Client: The target is a bacterial transposase, with this sequence: MAFEERVQILSEAEQDELYGPPAFTSADQRFFFSLNDKELAIAKSLRHRGQRYMLVVLLGYFKAKPVVLNPGFHQIKQDLKYVYQTVLPGPGCRPFNLTPKENERIYQRVFQLCNYQR

The starting nanobody, numbered sequentially along its chain, is: EVQLVESGGGVVQPGRSLRLSCAASGFTLEYHRMHWVRQAPGKGLEWIGYIYVGSETDYNPSLKSLVTISRDDSTNTLYLQMNSLRAEDTAIYYCAKEALYDSDDDEPVRLDYWGKGTLVTVSS

A model of the two together, with the target as the first chain:
Amino acid sequence: MAFEERVQILSEAEQDELYGPPAFTSADQRFFFSLNDKELAIAKSLRHRGQRYMLVVLLGYFKAKPVVLNPGFHQIKQDLKYVYQTVLPGPGCRPFNLTPKENERIYQRVFQLCNYQR
Amino acid sequence: EVQLVESGGGVVQPGRSLRLSCAASGFTLEYHRMHWVRQAPGKGLEWIGYIYVGSETDYNPSLKSLVTISRDDSTNTLYLQMNSLRAEDTAIYYCAKEALYDSDDDEPVRLDYWGKGTLVTVSS
Repeated sequence: MAFEERVQILSEAEQDELYGPPAFTSADQRFFFSLNDKELAIAKSLRHRGQRYMLVVLLGYFKAKPVVLNPGFHQIKQDLKYVYQTVLPGPGCRPFNLTPKENERIYQRVFQLCNYQR
Repeated sequence: EVQLVESGGGVVQPGRSLRLSCAASGFTLEYHRMHWVRQAPGKGLEWIGYIYVGSETDYNPSLKSLVTISRDDSTNTLYLQMNSLRAEDTAIYYCAKEALYDSDDDEPVRLDYWGKGTLVTVSS
């Protein structure tokens, strides 16, 4: 066996299970992506449409499990679709990934909305 | 009804400090980017800066060392602190609310509500 040992720490499925976003059902989407007036105003203050949707998604994930995530577009595209069809009605967005700085800025808003402080 | 009312203007001597206030009603000031803008006599509008949720601020680089924007959420009031005032700081000072963004993408920044302004005159 021409075995070059490639240490794959985790498979893609195992990585998704440990580090990926929650697997939301339709009921989870209705529950965790609902916005109050403050949350809605702060989401709509973001000037870029994709970031408005991403704030709602990441806020909902944080409400379900208080862990900071930076998921790829493909991992969350169904939850993004729910958001732009139901929560912030609009035309959707092209695929994108948040830079680390963009992710940090969104989470600053998430922490404030959840009154999460360490 | 959204309203913004500036106050605290007047005549001040060069080198002094002045704090302007902007009382907001009809919306929760904290949830919106709130801007200060000024207009000197015979000049165009000059952006001073904004404050946003979590006390996030940004300033016109040419004014950054001279001004501080703050707010009091319990009174729904926006402030502009100006230090080391000079004659060129003579202007009408406005507070303005940035619009909320809807389904459109890449919209230009819009300031949808403005106060009437308060006059600051820096004179010896």

Consultant: Every structure and effect here comes from computational prediction of the interface, not from measurement.

Client: How should Y52K, in the binder's CDR2, rank against the starting design?

Consultant: Far below it in predicted binding. Tyr52 hydrogen-bonds to target Ser45 and rests against Ser45 and Arg109. The lysine candidate has no reliable pose, but trading a ring for a positive charge beside Arg109 is plausibly unfavorable.

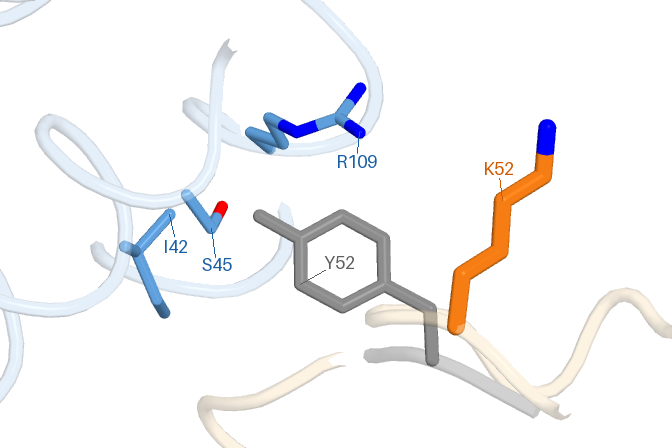
Y52K is shown with target Ile42, Ser45 and Arg109, the old side chain gray, the new one orange and target residues blue. Throughout, dashed lines are the polar contacts of just the one model drawn; the description keeps to bonds found in a majority of the models.

Client: Is binding diminished by E30K, in CDR1?

Consultant: Yes, it is predicted to be. Glu30 hydrogen-bonds to target Gln112, whereas the lysine version cannot be placed with confidence. Reversing the charge probably suits this lysine- and arginine-rich site poorly.

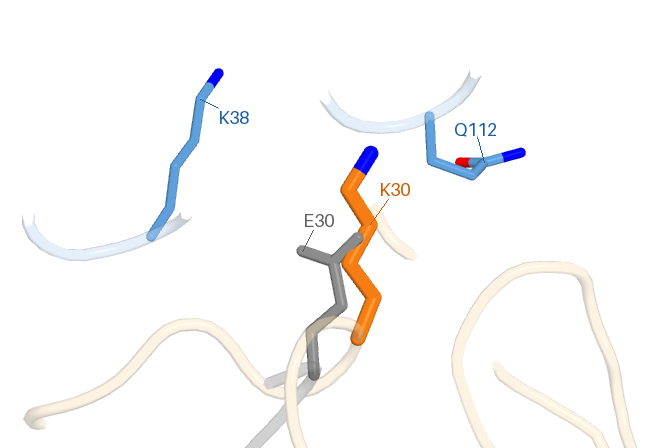
E30K is shown with target Lys38 and Gln112.

Client: How does R33W, also in CDR1, change binding?

Consultant: It erodes predicted binding. Arg33 sits near the like charges of target Arg47 and Arg109, yet it touches Arg47 and hydrogen-bonds to the Ser45 backbone. Tryptophan's placement is uncertain; its bulk, or loss of that bond, may outweigh any relief from repulsion.

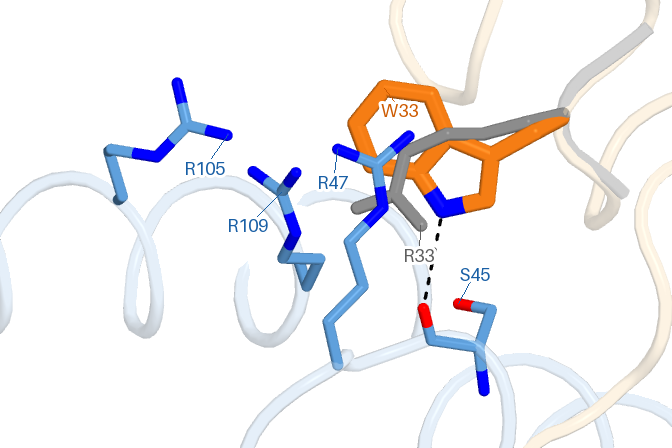
R33W is shown with target Ser45, Arg47, Arg105 and Arg109.

Client: Is binding lower or higher after E98T, in CDR3?

Consultant: Much lower, by prediction. Glu98 forms a salt bridge with target Arg47. No dependable pose emerges for this candidate, but short, neutral threonine cannot supply that charge pairing.

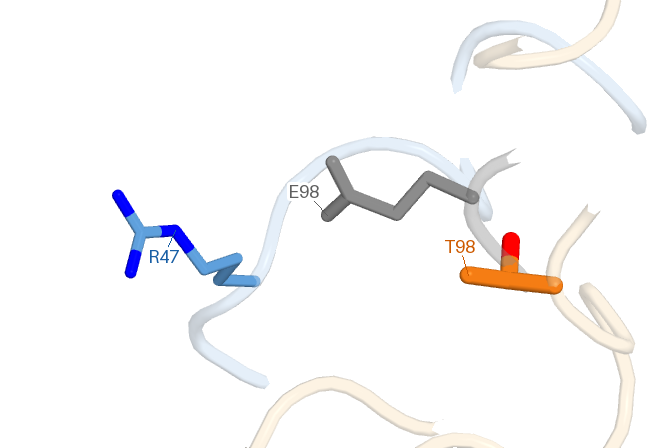
E98T is shown with target Arg47.

Client: Does E30T reduce affinity?

Consultant: Yes, computed affinity decreases. Threonine gives up Glu30's hydrogen bond to target Gln112 and finds no lasting partner. Binder Gly54 also loses its backbone bond to Gln112, while binder Tyr31 shifts from target Ala41 to Ile42. Simply avoiding a positive charge here seems insufficient.

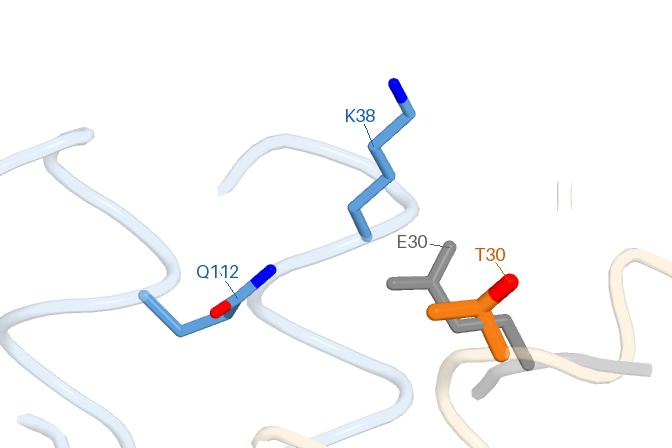
E30T is shown with target Lys38 and Gln112.

Client: Where does D105E, in CDR3, rank against the incumbent?

Consultant: About level in predicted binding, so the starting design stays. Glutamate keeps aspartate's salt bridge and packing with target Arg49, while a hydrogen bond to the Arg49 backbone gives way to one from its own backbone to target His48. The extra length appears tolerated.

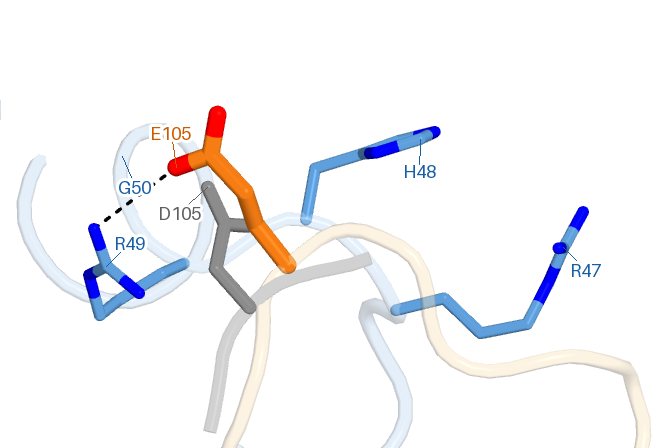
D105E is shown with target Arg47, His48, Arg49 and Gly50.

Client: Is binding diminished in the E98W candidate?

Consultant: Yes, severely, according to the prediction. The acid that pairs with target Arg47 is gone, and the resulting pose is uncertain. Since small threonine and large tryptophan both fare badly, the missing charge is the likely common cause.

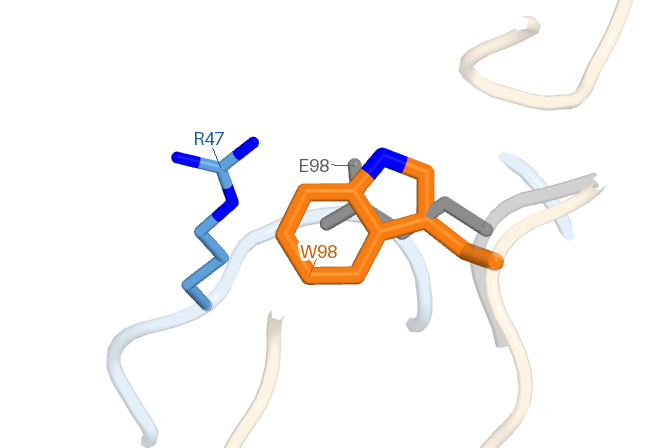
E98W is laid onto the earlier design's pose, with target Arg47.

Client: Briefly, what does D105Y do to binding?

Consultant: It leaves modelled binding about as is, and is not kept. Tyrosine loses the salt bridge and only grazes target Arg47, Arg49 and Arg52. Neighboring backbone bonds rearrange, and binder Asp104 meets target Pro91. Either these compensate or the bridge contributes little.

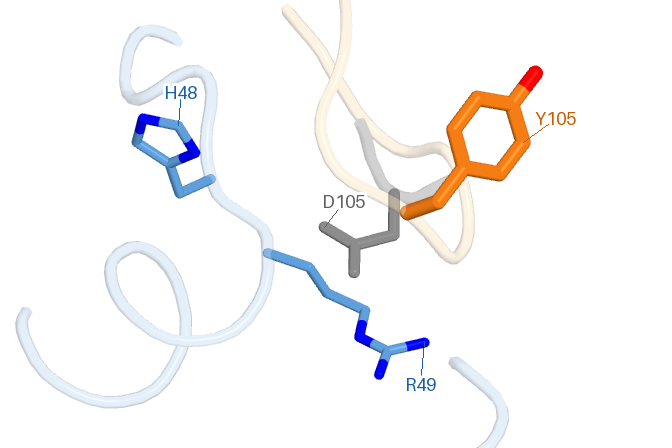
D105Y is shown with target His48 and Arg49.

Client: Is binding lower or higher after V53I, in CDR2?

Consultant: Higher in the prediction, making this the incumbent. Like valine, isoleucine lies against target Ile42 and Gln112, and its extra carbon may fill the space between them better. Binder Tyr52 gains contact with Ile42 and the binder's Glu107 backbone bonds to target Arg47, although Gly54 loses its bond to Gln112.

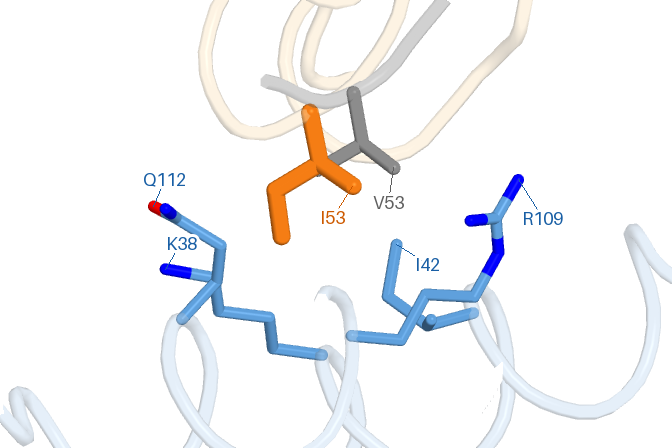
V53I is shown with target Lys38, Ile42, Arg109 and Gln112.

Client: Does adding Y52F reduce affinity?

Consultant: No, predicted affinity increases, and the swap is carried forward. Removing the hydroxyl costs hydrogen bonds to target Ser45 and the Ile42 backbone. The ring still sits against Ile42, Ser45 and Arg109, however, and now reaches target Leu46, while binder Ile53 gains contact with Arg109. This patch seems to value nonpolar fit over those bonds.

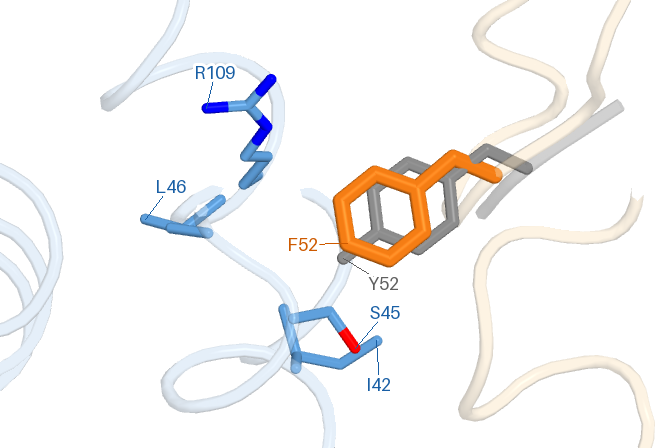
Y52F is shown with target Ile42, Ser45, Leu46 and Arg109.

Client: How should F52I rank against the incumbent?

Consultant: Far below it in computed binding. Isoleucine merely brushes target Arg109, abandoning the ring's contacts with Ile42, Ser45 and Leu46. Binder Arg33 also loses its bond to Ser45, and binder Asp102 a salt bridge with target Lys44. Hydrophobicity alone apparently cannot replace a broad aromatic ring.

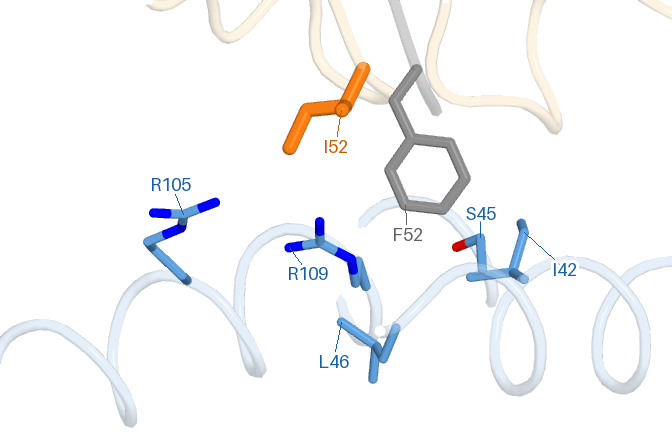
F52I is shown with target Ile42, Ser45, Leu46, Arg105 and Arg109.

Client: Is binding diminished by D104E, in CDR3?

Consultant: No, it is predicted to be enhanced, and this candidate becomes the incumbent. Either residue bonds to target Arg52 through its own backbone. The gains lie nearby: binder Asp105 recovers a salt bridge with target Arg49, and binder Asp106 pairs backbone to backbone with target Arg47. The longer side chain may help the loop settle.

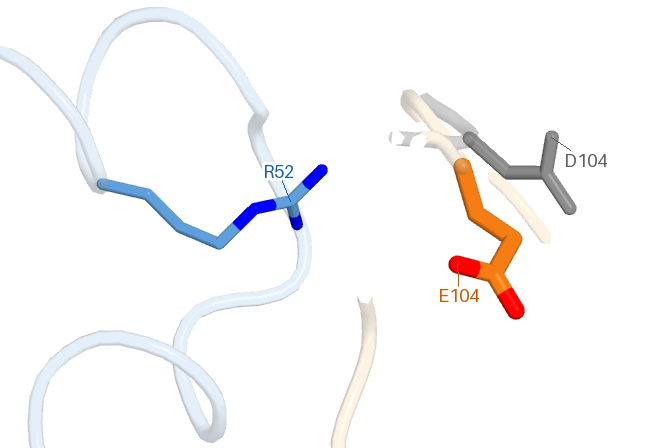
D104E is shown with target Arg52.

Client: How does E30D change binding?

Consultant: It weakens predicted binding. In the incumbent, Glu30 both lies along target Lys38 and forms a salt bridge with it. Aspartate keeps only the bridge, while binder Phe52 parts from target Leu46 and binder Ile53 from target Arg109. With lysine and threonine also falling short, glutamate's reach seems to matter alongside its charge.

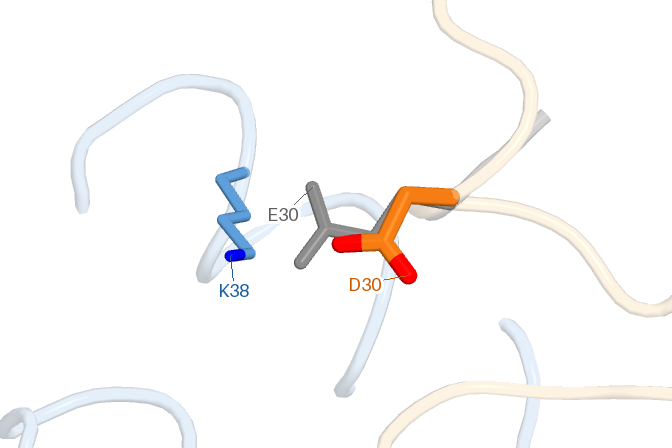
E30D is shown with target Lys38.

Client: Is binding lower or higher after G54F, in CDR2?

Consultant: Far lower, as modelled. Glycine hardly meets target Gln112, whereas phenylalanine presses against Arg109 and Gln112. Yet packing disappears between binder Glu30, Phe52 and Ile53 and target Lys38, Leu46 and Arg109, respectively. The ring may displace its neighbors, or the loop may need glycine's flexibility.

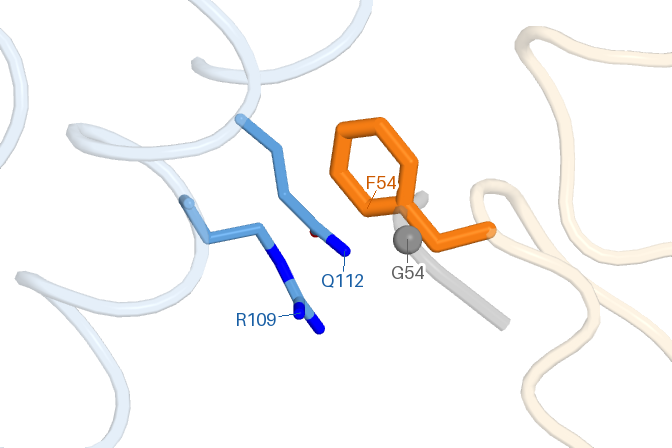
G54F is shown with target Arg109 and Gln112.

Client: Does D106N, in CDR3, reduce affinity?

Consultant: Yes, expected affinity drops. Asparagine preserves the backbone pairing with target Arg47, but rests against His48 without aspartate's hydrogen bond. Binder Glu30, Phe52 and Ile53 lose the same packing as with G54F. Removing a negative charge beside this basic target loop may be the cost.

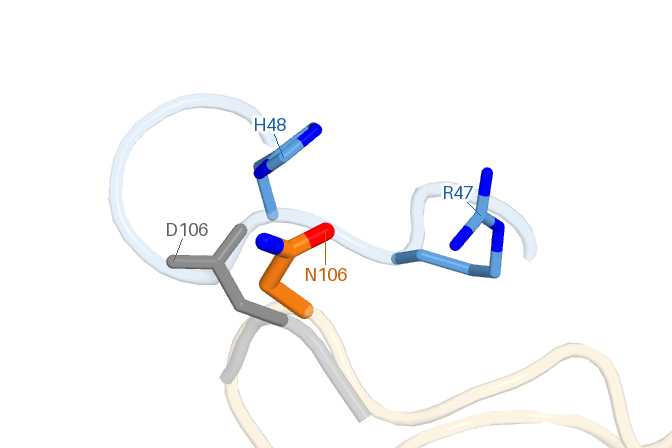
D106N is shown with target Arg47 and His48.

Client: Where does D106E rank against the incumbent?

Consultant: Roughly level in predicted binding, so Asp106 stays. Glutamate touches target His48 but lacks aspartate's hydrogen bonds to it and to Arg47, and binder Asp102 loses its bridge to target Lys44. Set beside asparagine, this suggests that charge at position 106 matters more than those particular bonds.

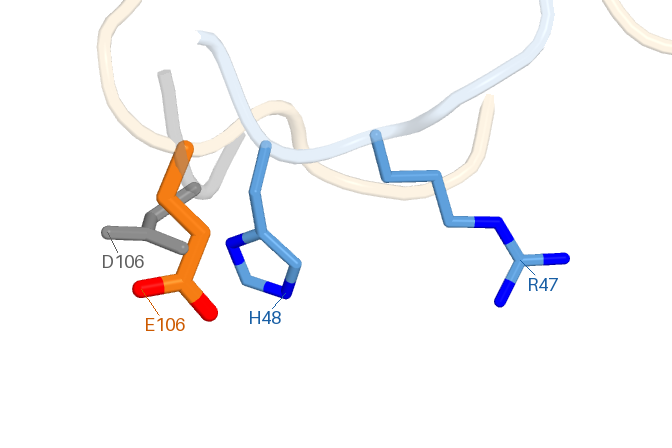
D106E is shown with target Arg47 and His48.

Client: Is binding diminished by E56Y, in CDR2?

Consultant: Yes, the predicted loss is large. Glu56 forms a salt bridge with target Arg109, while tyrosine makes no persistent contact. Binder Glu30, Phe52 and Ile53 again shed some packing, so the bridge may help hold this side of the interface in place.

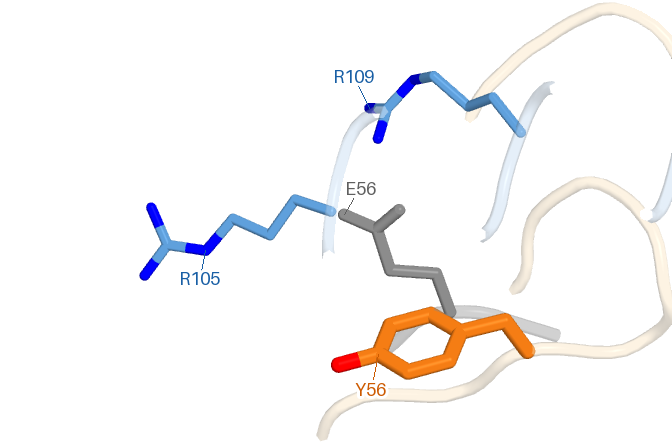
E56Y is shown with target Arg105 and Arg109.

Client: What does S103V, in CDR3, do to binding?

Consultant: It sharply erodes computed binding. Valine retains serine's backbone hydrogen bond to target Arg49 and adds contact with target Gly90. However, binder Asp105 loses its salt bridge with Arg49, and Asp106 its backbone pairing with target Arg47, the very contacts gained with D104E. A branched, nonpolar side chain may distort the loop.

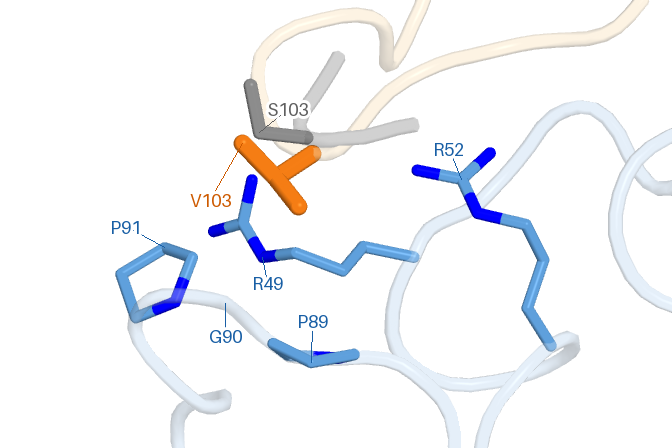
S103V is shown with target Arg49, Arg52, Pro89, Gly90 and Pro91.

Client: Which design comes out best overall?

Consultant: The one carrying Y52F, V53I and D104E. It is predicted to bind far better than the start, with a confidently modelled interface. Its sequence is: EVQLVESGGGVVQPGRSLRLSCAASGFTLEYHRMHWVRQAPGKGLEWIGYIFIGSETDYNPSLKSLVTISRDDSTNTLYLQMNSLRAEDTAIYYCAKEALYDSEDDEPVRLDYWGKGTLVTVSS

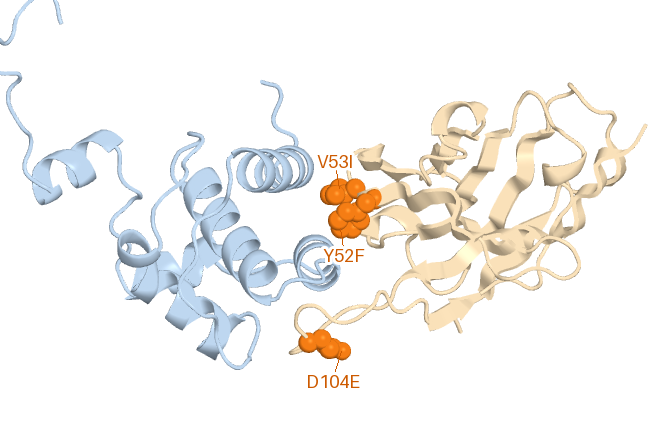
The whole final complex is shown with the target pale blue, the binder pale orange and the side chains that differ from the start as orange spheres.

Client: What does this target want from a binder?

Consultant: The predictions favor acids facing its basic residues, around a snug nonpolar patch. Binder Glu56 and Glu98 pair with target Arg109 and Arg47, Glu30 has the length to lie along target Lys38, and position 106 accepts either acid. On the patch around target Ile42, phenylalanine does best of the residues tried at binder position 52, with isoleucine at 53.

Along the target stretch from Lys44 to Arg52, CDR3 makes many of its bonds through its backbone, so loop shape probably matters. The predictions favor serine at 103 and glutamate at 104, while 105 tolerates glutamate or tyrosine. They argue against lysine at 30 or 52, losing the ring at 52, neutralizing the acids at 30, 56, 98 or 106, and putting bulky aromatics in place of Arg33 or Gly54. An added contact can be a poor trade when neighboring residues lose theirs.